Reading the interface between an antibody Fv and an archaeal lyase

The surface this antibody Fv covers is a patch of β-strands and neighbouring loops on a lyase from Nitrosopumilaceae, possibly a single domain of the enzyme. The strands display tyrosines and aliphatic side chains among polar and acidic ones, and the loops add a phenylalanine, a proline and several small polar residues.

Target sequence: MNGFLFLISLLVLSTGIAYAQPLDQIHSQITSNDDISAVIQLDWNYDELVKKYEIGCVSCIPNTSYFSTETSFNLKNVTAFPNSSYAMLYIIAYDSNDEIIDAKQILVDIKS

Starting design: VH: EVKLQESGPSLVKPSQTLSLTCSVTGDSITNDLWSWIRQFPGNRLEYMGFVVDEGDPKYNPSLKSRISITRDTSKNQYYLDLNSVTTEDTAVYYCANQNLEYWGQGTTVTVSS VL: DIELTQSPATLSVTPGNSVSISCRASQSIANSRGDRLFFWYQQKSHESPRLLIKYTSLRESGIPSRFSGSGSGTDFTLSINSVETEDLAVYFCQQLNGHLLTFGGGTKLEIK

Here is the predicted structure of the unmutated complex.
């Protein structure tokens, strides 16, 4: 679904917006891949309550995570689960007290 | 609302293959990773493995070559085959999505002669 | 793989009192390479497990605020403030820091 249609859908849901979470909308895009690994660009919406994000890869060996204060991240060397086309990433949002206020796992087909 | 339901035999003889089906409603199985978990007498939970697209993406090493998890997207179902069962495979078998947010109700399988 | 050891195995409590359930990982995950991928489940008699806490401390939607989670490194805790009779269940911890997720052995909460 493109970004314009997504924004329209969000506006339709705005009557319940008081319960929106920082990571409700994550866009992922494979920017390169080969038979071994992929580079994935992640983007999500700004939320003023979030101090920082943690971005990592569940399917990767080793499991490595990174911190960022921005709402986008270029994650390199992403590998799929063994015998699968899917990689699994995660993003965790922290508030100014370093408490977790949202988290999402992202499933990306890197061999399509 | 995503719902999962296990089905299959409740009694299997030793050395046979245990075959179970998970039927998923409320979402397409192509939108997640799908798992089997079992719970032994005495409450211990064991993650068995998951399937995604095709093949056998990740299995518990303790089950090695005995296990196969497959799917049929046209039926919105995925399956467990566990070969060469023994009485130690007696358990409640659950299907679930990868994040373990949605669980089936579980099906009790007894391995006995 | 990472083994999870829960304690105590059984816990008896009078309604209104508070309890804590401990889960210890066999290997440190304190380097933030996945110590956030830690989960707690409730299983009532004759039911399937129900997700309570995800990502160490984030309550699942619909879970009462008397349930809370914390921890880092090898040591994780589920706390239940002001236990209610409906909390009679077995509680399990679970980690997802490698390609094989594992569960703790369970803690049975009994109501006096």
């Amino acid at each position: 679904m493109n970004g314009f249609l997504f924004l329209i859908s969000l506006l339709v849901l705005s009557t319940g917006i008081a319960y929106a979470q920082p990571l409700d909308q994550i866009h992922s895009q494979i920017t390169s891949n080969d038979d071994i690994s992929a580079v994935i660009q992640l983007d999500w919406n700004y939320d003023e309550l979030v101090k920082k994000y943690e971005i990592g890869c569940v399917s990767c060996i080793p499991n490595t995570s990174y911190f960022s204060t921005e709402t986008s991240f270029n994650l390199k060397n992403v590998t799929a689960f063994p015998n699968s086309s899917y990689a699994m990433l995660y993003i965790i949002a922290y508030d100014s007290n370093d408490e977790i206020i949202d988290a999402k796992q992202i499933l990306v087909d890197i061999k399509s | 609302e995503v719902k999962l339901q296990e089905s299959g035999p409740s009694l299997v003889k030793p050395s046979q293959t245990l075959s179970l089906t998970c039927s998923v409603t409320g979402d397409s199985i192509t939108n997640d990773l799908w798992s089997w978990i079992r719970q032994f007498p005495g409450n211990r939970l064991e993650y068995m493995g998951f399937v995604v697209d095709e093949g056998d993406p990740k299995y518990n090493p303790s089950l090695k070559s005995r296990i196969s998890i497959t799917r049929d997207t046209s039926k919105n179902q995925y399956y467990l085959d566990l070969n060469s069962v023994t009485t130690e495979d007696t358990a409640v078998y659950y299907c679930a999505n990868q994040n373990l947010e949605y669980w089936g109700q579980g099906t009790t399988v007894t391995v006995s002669s | 793989d990472i083994e999870l050891t829960q304690s105590p195995a059984t816990l008896s409590v009078t309604p209104g009192n508070s309890v804590s359930i401990s889960c210890r990982a066999s290997q440190s995950i304190a380097n933030s390479r996945g110590d956030r991928l830690f989960f707690w489940y409730q299983q009532k008699s004759h039911e399937s497990p129900r997700l309570l806490i995800k990502y160490t401390s984030l309550r699942e939607s619909g879970i009462p605020s008397r349930f809370s989670g914390s921890g880092s490194g090898t040591d994780f805790t589920l706390s239940i403030n002001s236990v209610e009779t409906e909390d009679l269940a077995v509680y399990f911890c679970q980690q997802l820091n490698g390609h094989l997720l594992t569960f703790g052995g369970g803690t049975k909460l009994e109501i006096k």

Residues are numbered sequentially along each chain, without an antibody numbering scheme. Binder residues carry the label VH or VL, and unlabelled residues belong to the target. Every structure and effect described here is computed, and none is measured. Each mutant is compared with the parent sequence, meaning the best design up to that point.

1. VH Asp53 in CDR-H2 hydrogen-bonds to Ser85 and packs against Tyr86, while VL Leu37 in CDR-L1 rests on Tyr90. Indicate whether VH Asp53→Asn with VL Leu37→Gly raises, lowers, or preserves predicted binding. Prediction: Lowers it sharply, and the parent sequence stays. The mutant has no reliable pose from which to read contacts. Glycine removes the side chain that covers Tyr90 and loosens the backbone, while asparagine keeps the shape of aspartate but loses its charge. Either change could be responsible.

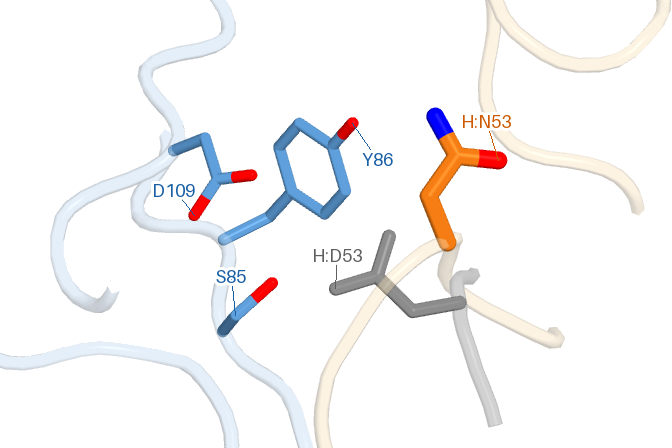
VH Asp53→Asn, overlaid on the parent pose near Ser85, Tyr86 and Asp109, with the old side chain gray, the new one orange and target residues blue. Dashes in these pictures mark polar contacts in a single prediction; the text counts only contacts that most of the models share.

2. VH Val52 in CDR-H2 lies against Tyr86. Does VH Val52→Ile sacrifice modelled binding strength? Prediction: No, strength improves, and this mutant becomes the parent sequence. Isoleucine still packs on Tyr86. Elsewhere, VH Asp56 gains a hydrogen bond to the backbone of Ser85, and VL Tyr55 now meets Ile92. Isoleucine keeps the branched, nonpolar character of valine with one more carbon, so the gain may come from a small adjustment in how this particular Fv sits.

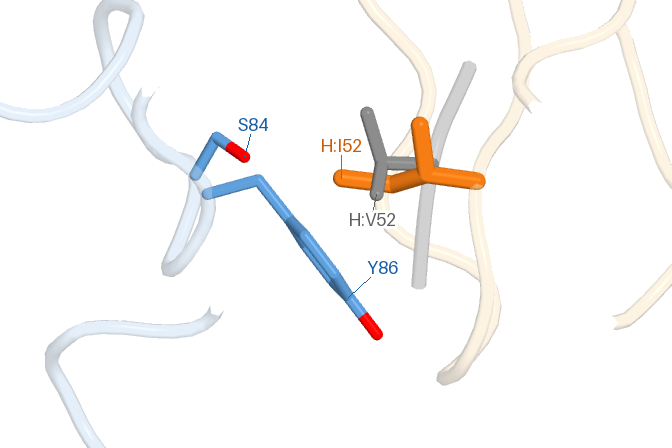
VH Val52→Ile beside Ser84 and Tyr86.

3. VH Phe50 in CDR-H2 packs against Phe81, and VL Leu96 in CDR-L3 against Val58. Is predicted binding preserved, improved, or reduced following VH Phe50→Asp with VL Leu96→Asn? Prediction: Greatly reduced, so neither change is kept. The mutant cannot be placed on the target with confidence. A carboxylate is a poor replacement for an aromatic ring next to Phe81, which makes VH Asp50 a reasonable suspect, but the shorter reach of VL Asn96 may also matter.

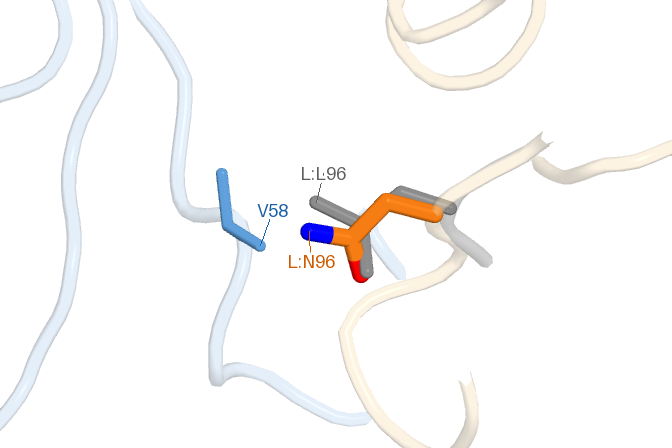
VL Leu96→Asn, overlaid on the parent pose next to Val58.

4. VH Leu33 in CDR-H1 packs against Leu107, and VL Phe39 in CDR-L1 only grazes Gln105. Indicate whether VH Leu33→Arg with VL Phe39→Asn raises, lowers, or preserves expected binding. Prediction: Lowers it by a wide margin, and the parent sequence is unchanged. No dependable complex emerges. Arginine would bring a long, charged side chain to a nonpolar spot, and losing the VL ring might remove support within the Fv itself. This pair cannot distinguish the two explanations.

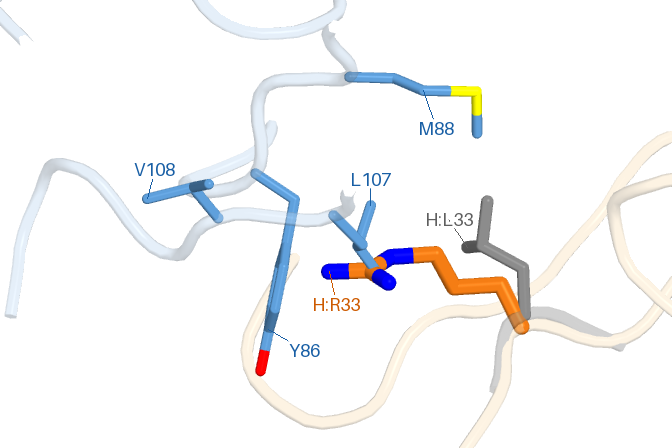
VH Leu33→Arg, overlaid on the parent pose among Tyr86, Met88, Leu107 and Val108.

5. VL Leu37 sits on the ring of Tyr90. Does VL Leu37→Phe sacrifice predicted binding strength? Prediction: Yes, strength is sacrificed, and the parent sequence keeps leucine. The pose becomes uncertain, so contacts offer no explanation. Phenylalanine is chemically a reasonable partner for tyrosine, but it is larger and more rigid than leucine, and the surrounding residues of this parent may not accommodate it.

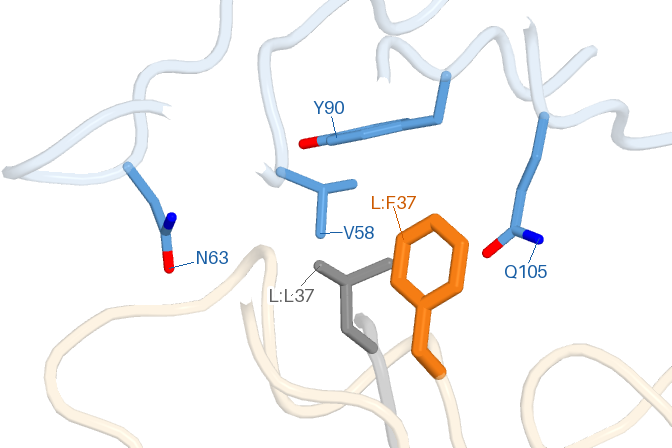
VL Leu37→Phe with Val58, Asn63, Tyr90 and Gln105.

6. VL Arg33 in CDR-L1 lies against Ser65, and the backbone of VL Gly98 in CDR-L3 hydrogen-bonds to Asn63. Is modelled binding preserved, improved, or reduced following VL Arg33→Tyr with VL Gly98→Lys? Prediction: Reduced substantially, and both changes are dropped. The mutant finds no convincing position on the target. Lysine could crowd the neighbouring target loop or restrict a backbone shape that glycine allows. The effect of the bulky tyrosine cannot be separated from this.

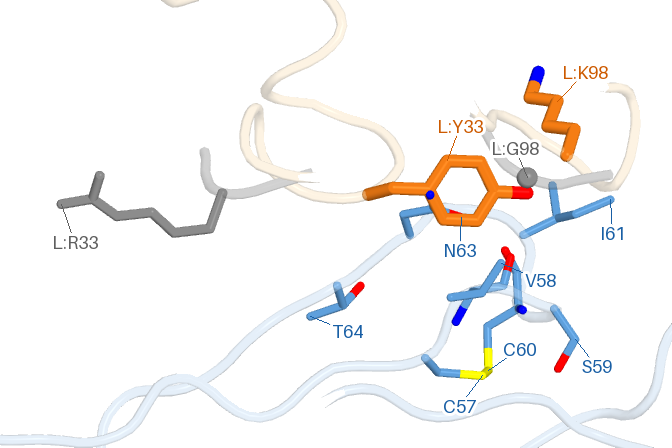
VL Arg33→Tyr and VL Gly98→Lys, overlaid on the parent pose along the target segment from Cys57 to Thr64.

7. VH Asp32 in CDR-H1 has no consistent target contact, VH Lys58 in CDR-H2 packs against Pro82, and VL Leu96 against Val58. Indicate whether VH Asp32→Gly, VH Lys58→Gln and VL Leu96→Gln together raise, lower, or preserve predicted binding. Prediction: They raise it greatly, and all three enter the parent sequence. VH Gln58 packs on Phe81 and Pro82 and hydrogen-bonds to the Pro82 backbone. VH Gly32 brushes Leu107, and VL Gln96 stays against Val58. Elsewhere, VH Leu33 trades Leu107 for Met88, VH Ile52 reaches Phe81, and VL Arg36 forms a salt bridge with Glu54. The hydrogen bonds from VH Asp56 to the Ser85 backbone and from VL Gly98 to Asn63 are lost. A neutral amide plausibly suits the exposed backbone of the Phe81 loop, but no single change can take the credit.

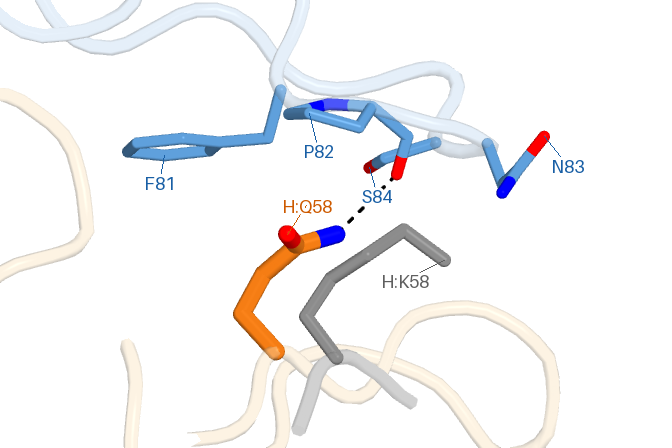
VH Lys58→Gln beside Phe81, Pro82, Asn83 and Ser84.

8. VH Ile52 now packs among Phe81, Tyr86 and Leu107. VL Arg36 in CDR-L1 pairs with Glu54, lies on Ile92 and hydrogen-bonds to Tyr94. Does VH Ile52→Phe with VL Arg36→Tyr sacrifice expected binding strength? Prediction: Yes, much of it is sacrificed, and the parent sequence stands. The placement of the mutant is unreliable. Phenylalanine may overfill the space that isoleucine occupies, and tyrosine cannot supply the positive charge that complements Glu54. Either or both could account for the loss.

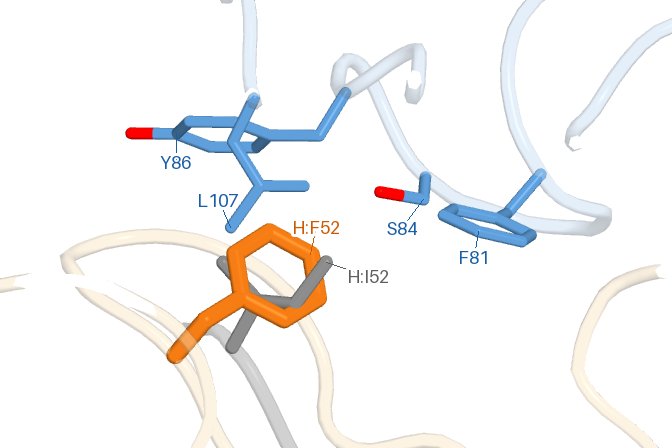
VH Ile52→Phe among Phe81, Ser84, Tyr86 and Leu107.

9. VL His99 in CDR-L3 rests against Phe81 and Pro82. Is predicted binding preserved, improved, or reduced following VL His99→Phe? Prediction: Roughly preserved, and the parent sequence retains histidine. Phenylalanine packs against the same residues, suggesting that a flat ring serves here with or without polar atoms. VL Arg36 gains contact with Ile100 but gives up its salt bridge to Glu54, and VL Leu37 leaves Val58. That salt bridge therefore seems not to be essential by itself.

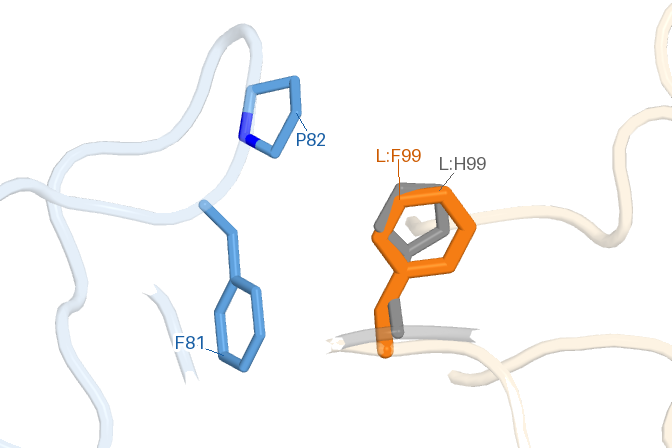
VL His99→Phe next to Phe81 and Pro82.

10. VL Ser32 in CDR-L1 skims Asn63, and VL Arg36 engages Glu54, Ile92 and Tyr94. VL Tyr55 in CDR-L2 packs over Ile92, Ala103 and Gln105, hydrogen-bonding to the last. Indicate whether VL Ser32→Ile, VL Arg36→Phe and VL Tyr55→Arg together raise, lower, or preserve modelled binding. Prediction: They lower it steeply, and none is carried forward. The Fv shifts on the target. VL Ile32 still only skims Asn63, VL Phe36 packs on Val58, Tyr90 and Ile92, and VL Arg55 makes only glancing contact with Ile100 and Ala103. VH Phe50 and VH Ile52 both leave Phe81, with the former moving to Tyr86 and Leu107, and VH Leu33 moves from Met88 to Leu107. The new nonpolar contacts apparently fail to replace the lost polar bonds and tyrosine packing, though the share of each change is unknown.

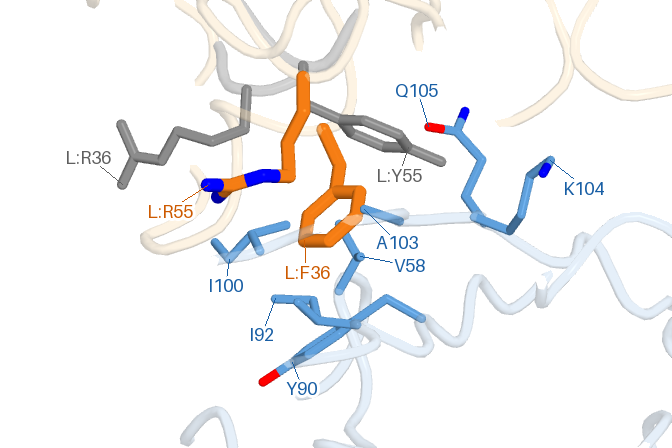
VL Arg36→Phe and VL Tyr55→Arg, with the parent overlaid on the mutant pose near Val58, Tyr90, Ile92, Ile100, Ala103 and Gln105.

11. VH Gly32 lightly touches Leu107, as VL Ser57 in CDR-L2 does Ile100. Does VH Gly32→Leu with VL Ser57→Val sacrifice predicted binding strength? Prediction: Yes, the sacrifice is large, and the parent sequence is retained. VL Val57 packs on Ile100, but VH Leu32 makes no better contact with Leu107 than glycine does. VH Asn31 gains a hydrogen bond to Tyr86, VH Asp56 gives up its packing and hydrogen bond at Ser84 for contact with Asn83, and VL Leu37 loses Val58. The added bulk may disturb the loops, but these modest rearrangements do not explain so large a drop.

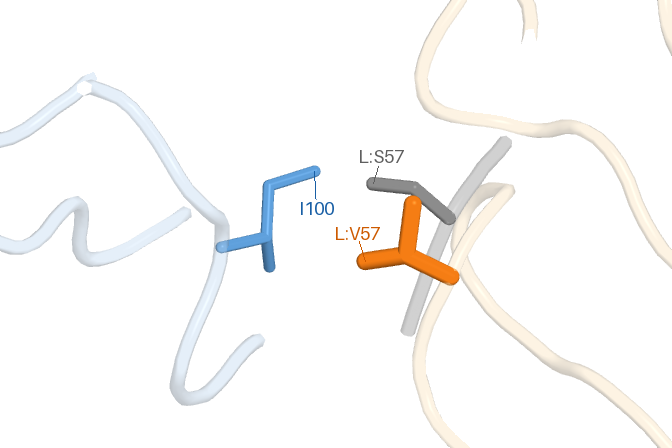
VL Ser57→Val beside Ile100.

12. VL Gly98 now makes only faint contact with Val58 and Phe81. Is expected binding preserved, improved, or reduced following VL Gly98→Lys alone? Prediction: Reduced, so glycine stays. Lysine finds no lasting partner on the target, and VL Leu37 loses its contact with Val58. The long, charged side chain probably costs room or backbone freedom while returning nothing. It may therefore have contributed to the loss in mutant 6, although that mutant has a different parent.

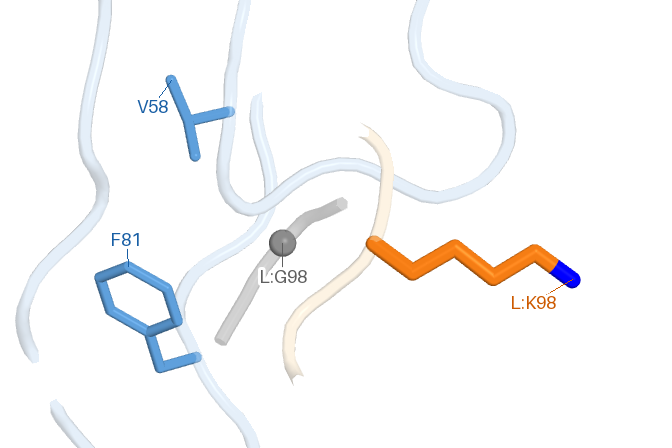
VL Gly98→Lys near Val58 and Phe81.

13. VL Arg33 now lies against Thr64 and hydrogen-bonds to the backbone of Ser65, while VL Leu37 packs on Val58 and Tyr90. Indicate whether VL Arg33→Pro with VL Leu37→Phe raises, lowers, or preserves predicted binding. Prediction: Raises it, and the pair joins the parent sequence. Both new rings pack on Tyr90, and VL Phe37 also touches Val58 and Gln105. VH Asp56 gains a hydrogen bond to Ser85. In exchange, VL Arg36 loses its hydrogen bond to Tyr94, VL Tyr55 its packing on Gln105, and VL Gln96 its contact with Val58. The same phenylalanine is unfavorable in mutant 5, so its value seems to depend on context. Proline may shape CDR-L1 to admit the ring, but the changes inherited from mutant 7 could matter too.

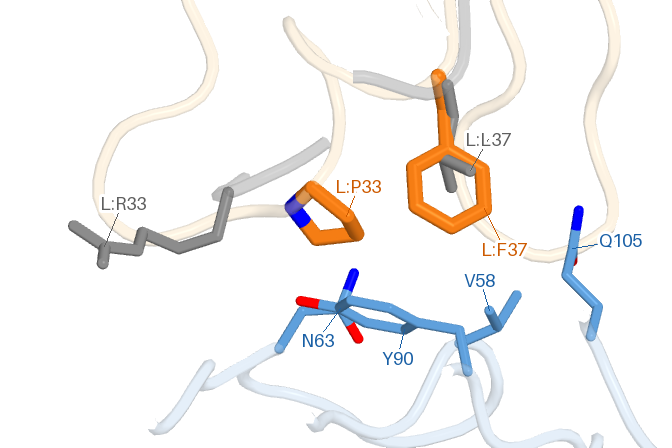
VL Arg33→Pro and VL Leu37→Phe, with the parent overlaid on the mutant pose near Val58, Asn63, Tyr90 and Gln105.

14. VH Ile52 contacts Phe81, Tyr86 and Leu107. Does VH Ile52→Val sacrifice modelled binding strength? Prediction: No, strength is about preserved, and isoleucine remains in the parent sequence. Valine keeps Tyr86 and Leu107 but no longer reaches Phe81. The extra carbon that helps in mutant 2 seems to matter less here, perhaps because the interface has since gained support elsewhere.

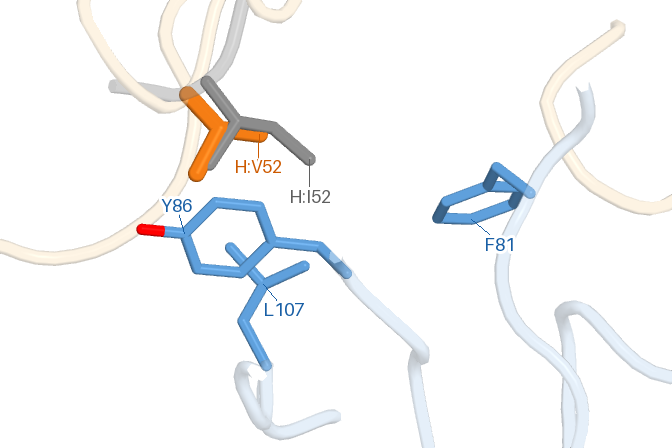
VH Ile52→Val with Phe81, Tyr86 and Leu107.

15. VL Phe37 packs against Val58, Tyr90 and Gln105. Is predicted binding preserved, improved, or reduced following VL Phe37→Lys? Prediction: Severely reduced, and phenylalanine is kept. Lysine only grazes Val58 and Tyr90, and VH Gln98 in CDR-H3 loses its hydrogen bond to the Gln105 backbone. A thin, flexible, charged chain is probably a poor cover for this largely nonpolar patch.

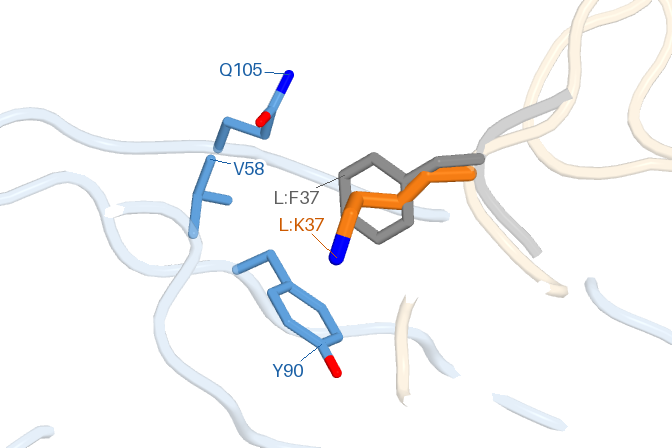
VL Phe37→Lys beside Val58, Tyr90 and Gln105.

The best design overall is mutant 13, which has a confidently modelled interface and is predicted to bind far better than the starting design. It carries VH Asp32→Gly, VH Val52→Ile, VH Lys58→Gln, VL Arg33→Pro, VL Leu37→Phe and VL Leu96→Gln.

Final design: VH: EVKLQESGPSLVKPSQTLSLTCSVTGDSITNGLWSWIRQFPGNRLEYMGFVIDEGDPQYNPSLKSRISITRDTSKNQYYLDLNSVTTEDTAVYYCANQNLEYWGQGTTVTVSS VL: DIELTQSPATLSVTPGNSVSISCRASQSIANSPGDRFFFWYQQKSHESPRLLIKYTSLRESGIPSRFSGSGSGTDFTLSINSVETEDLAVYFCQQQNGHLLTFGGGTKLEIK

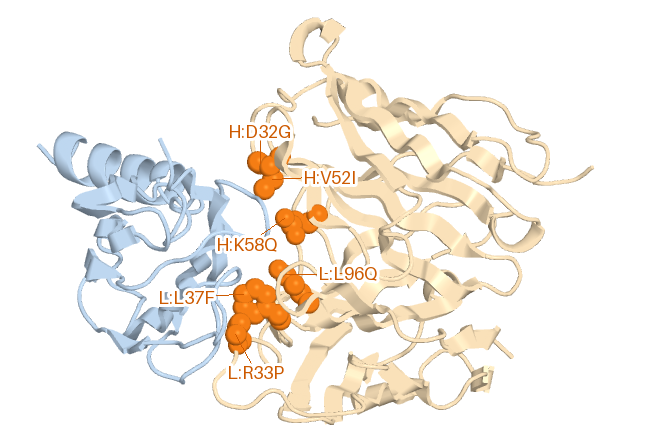
The whole final complex, with the target pale blue, the binder pale orange and the side chains that differ from the start shown as orange spheres.

Against this target, the predictions favor closely fitted cover of two nonpolar areas. Around Phe81, Tyr86, Met88 and Leu107, the favored design has leucine at VH 33, phenylalanine at VH 50, isoleucine or valine at VH 52, and a flat ring at VL 99. Around Val58 and Tyr90, it needs a nonpolar side chain at VL 37, with phenylalanine favored in the design that also has VL Pro33.

Polar contacts frame these areas. VH Asp53 and VH Asp56 hydrogen-bond to Tyr86 and Ser85 respectively, VH Gln58 meets the Pro82 backbone, and VL Arg36 pairs with Glu54. Gln105 is held by hydrogen bonds from VL Tyr55, VL Gln96 and, at its backbone, VH Gln98. None of these residues is tested alone, so their individual worth is uncertain.

The predictions argue most directly against lysine at VL 37 or VL 98. With less certainty, because the changes come in combinations, they disfavor charge at VH 33 or VH 50, extra bulk at VH 32 or VH 52, glycine at VL 37, and replacing VL Arg36 or VL Tyr55.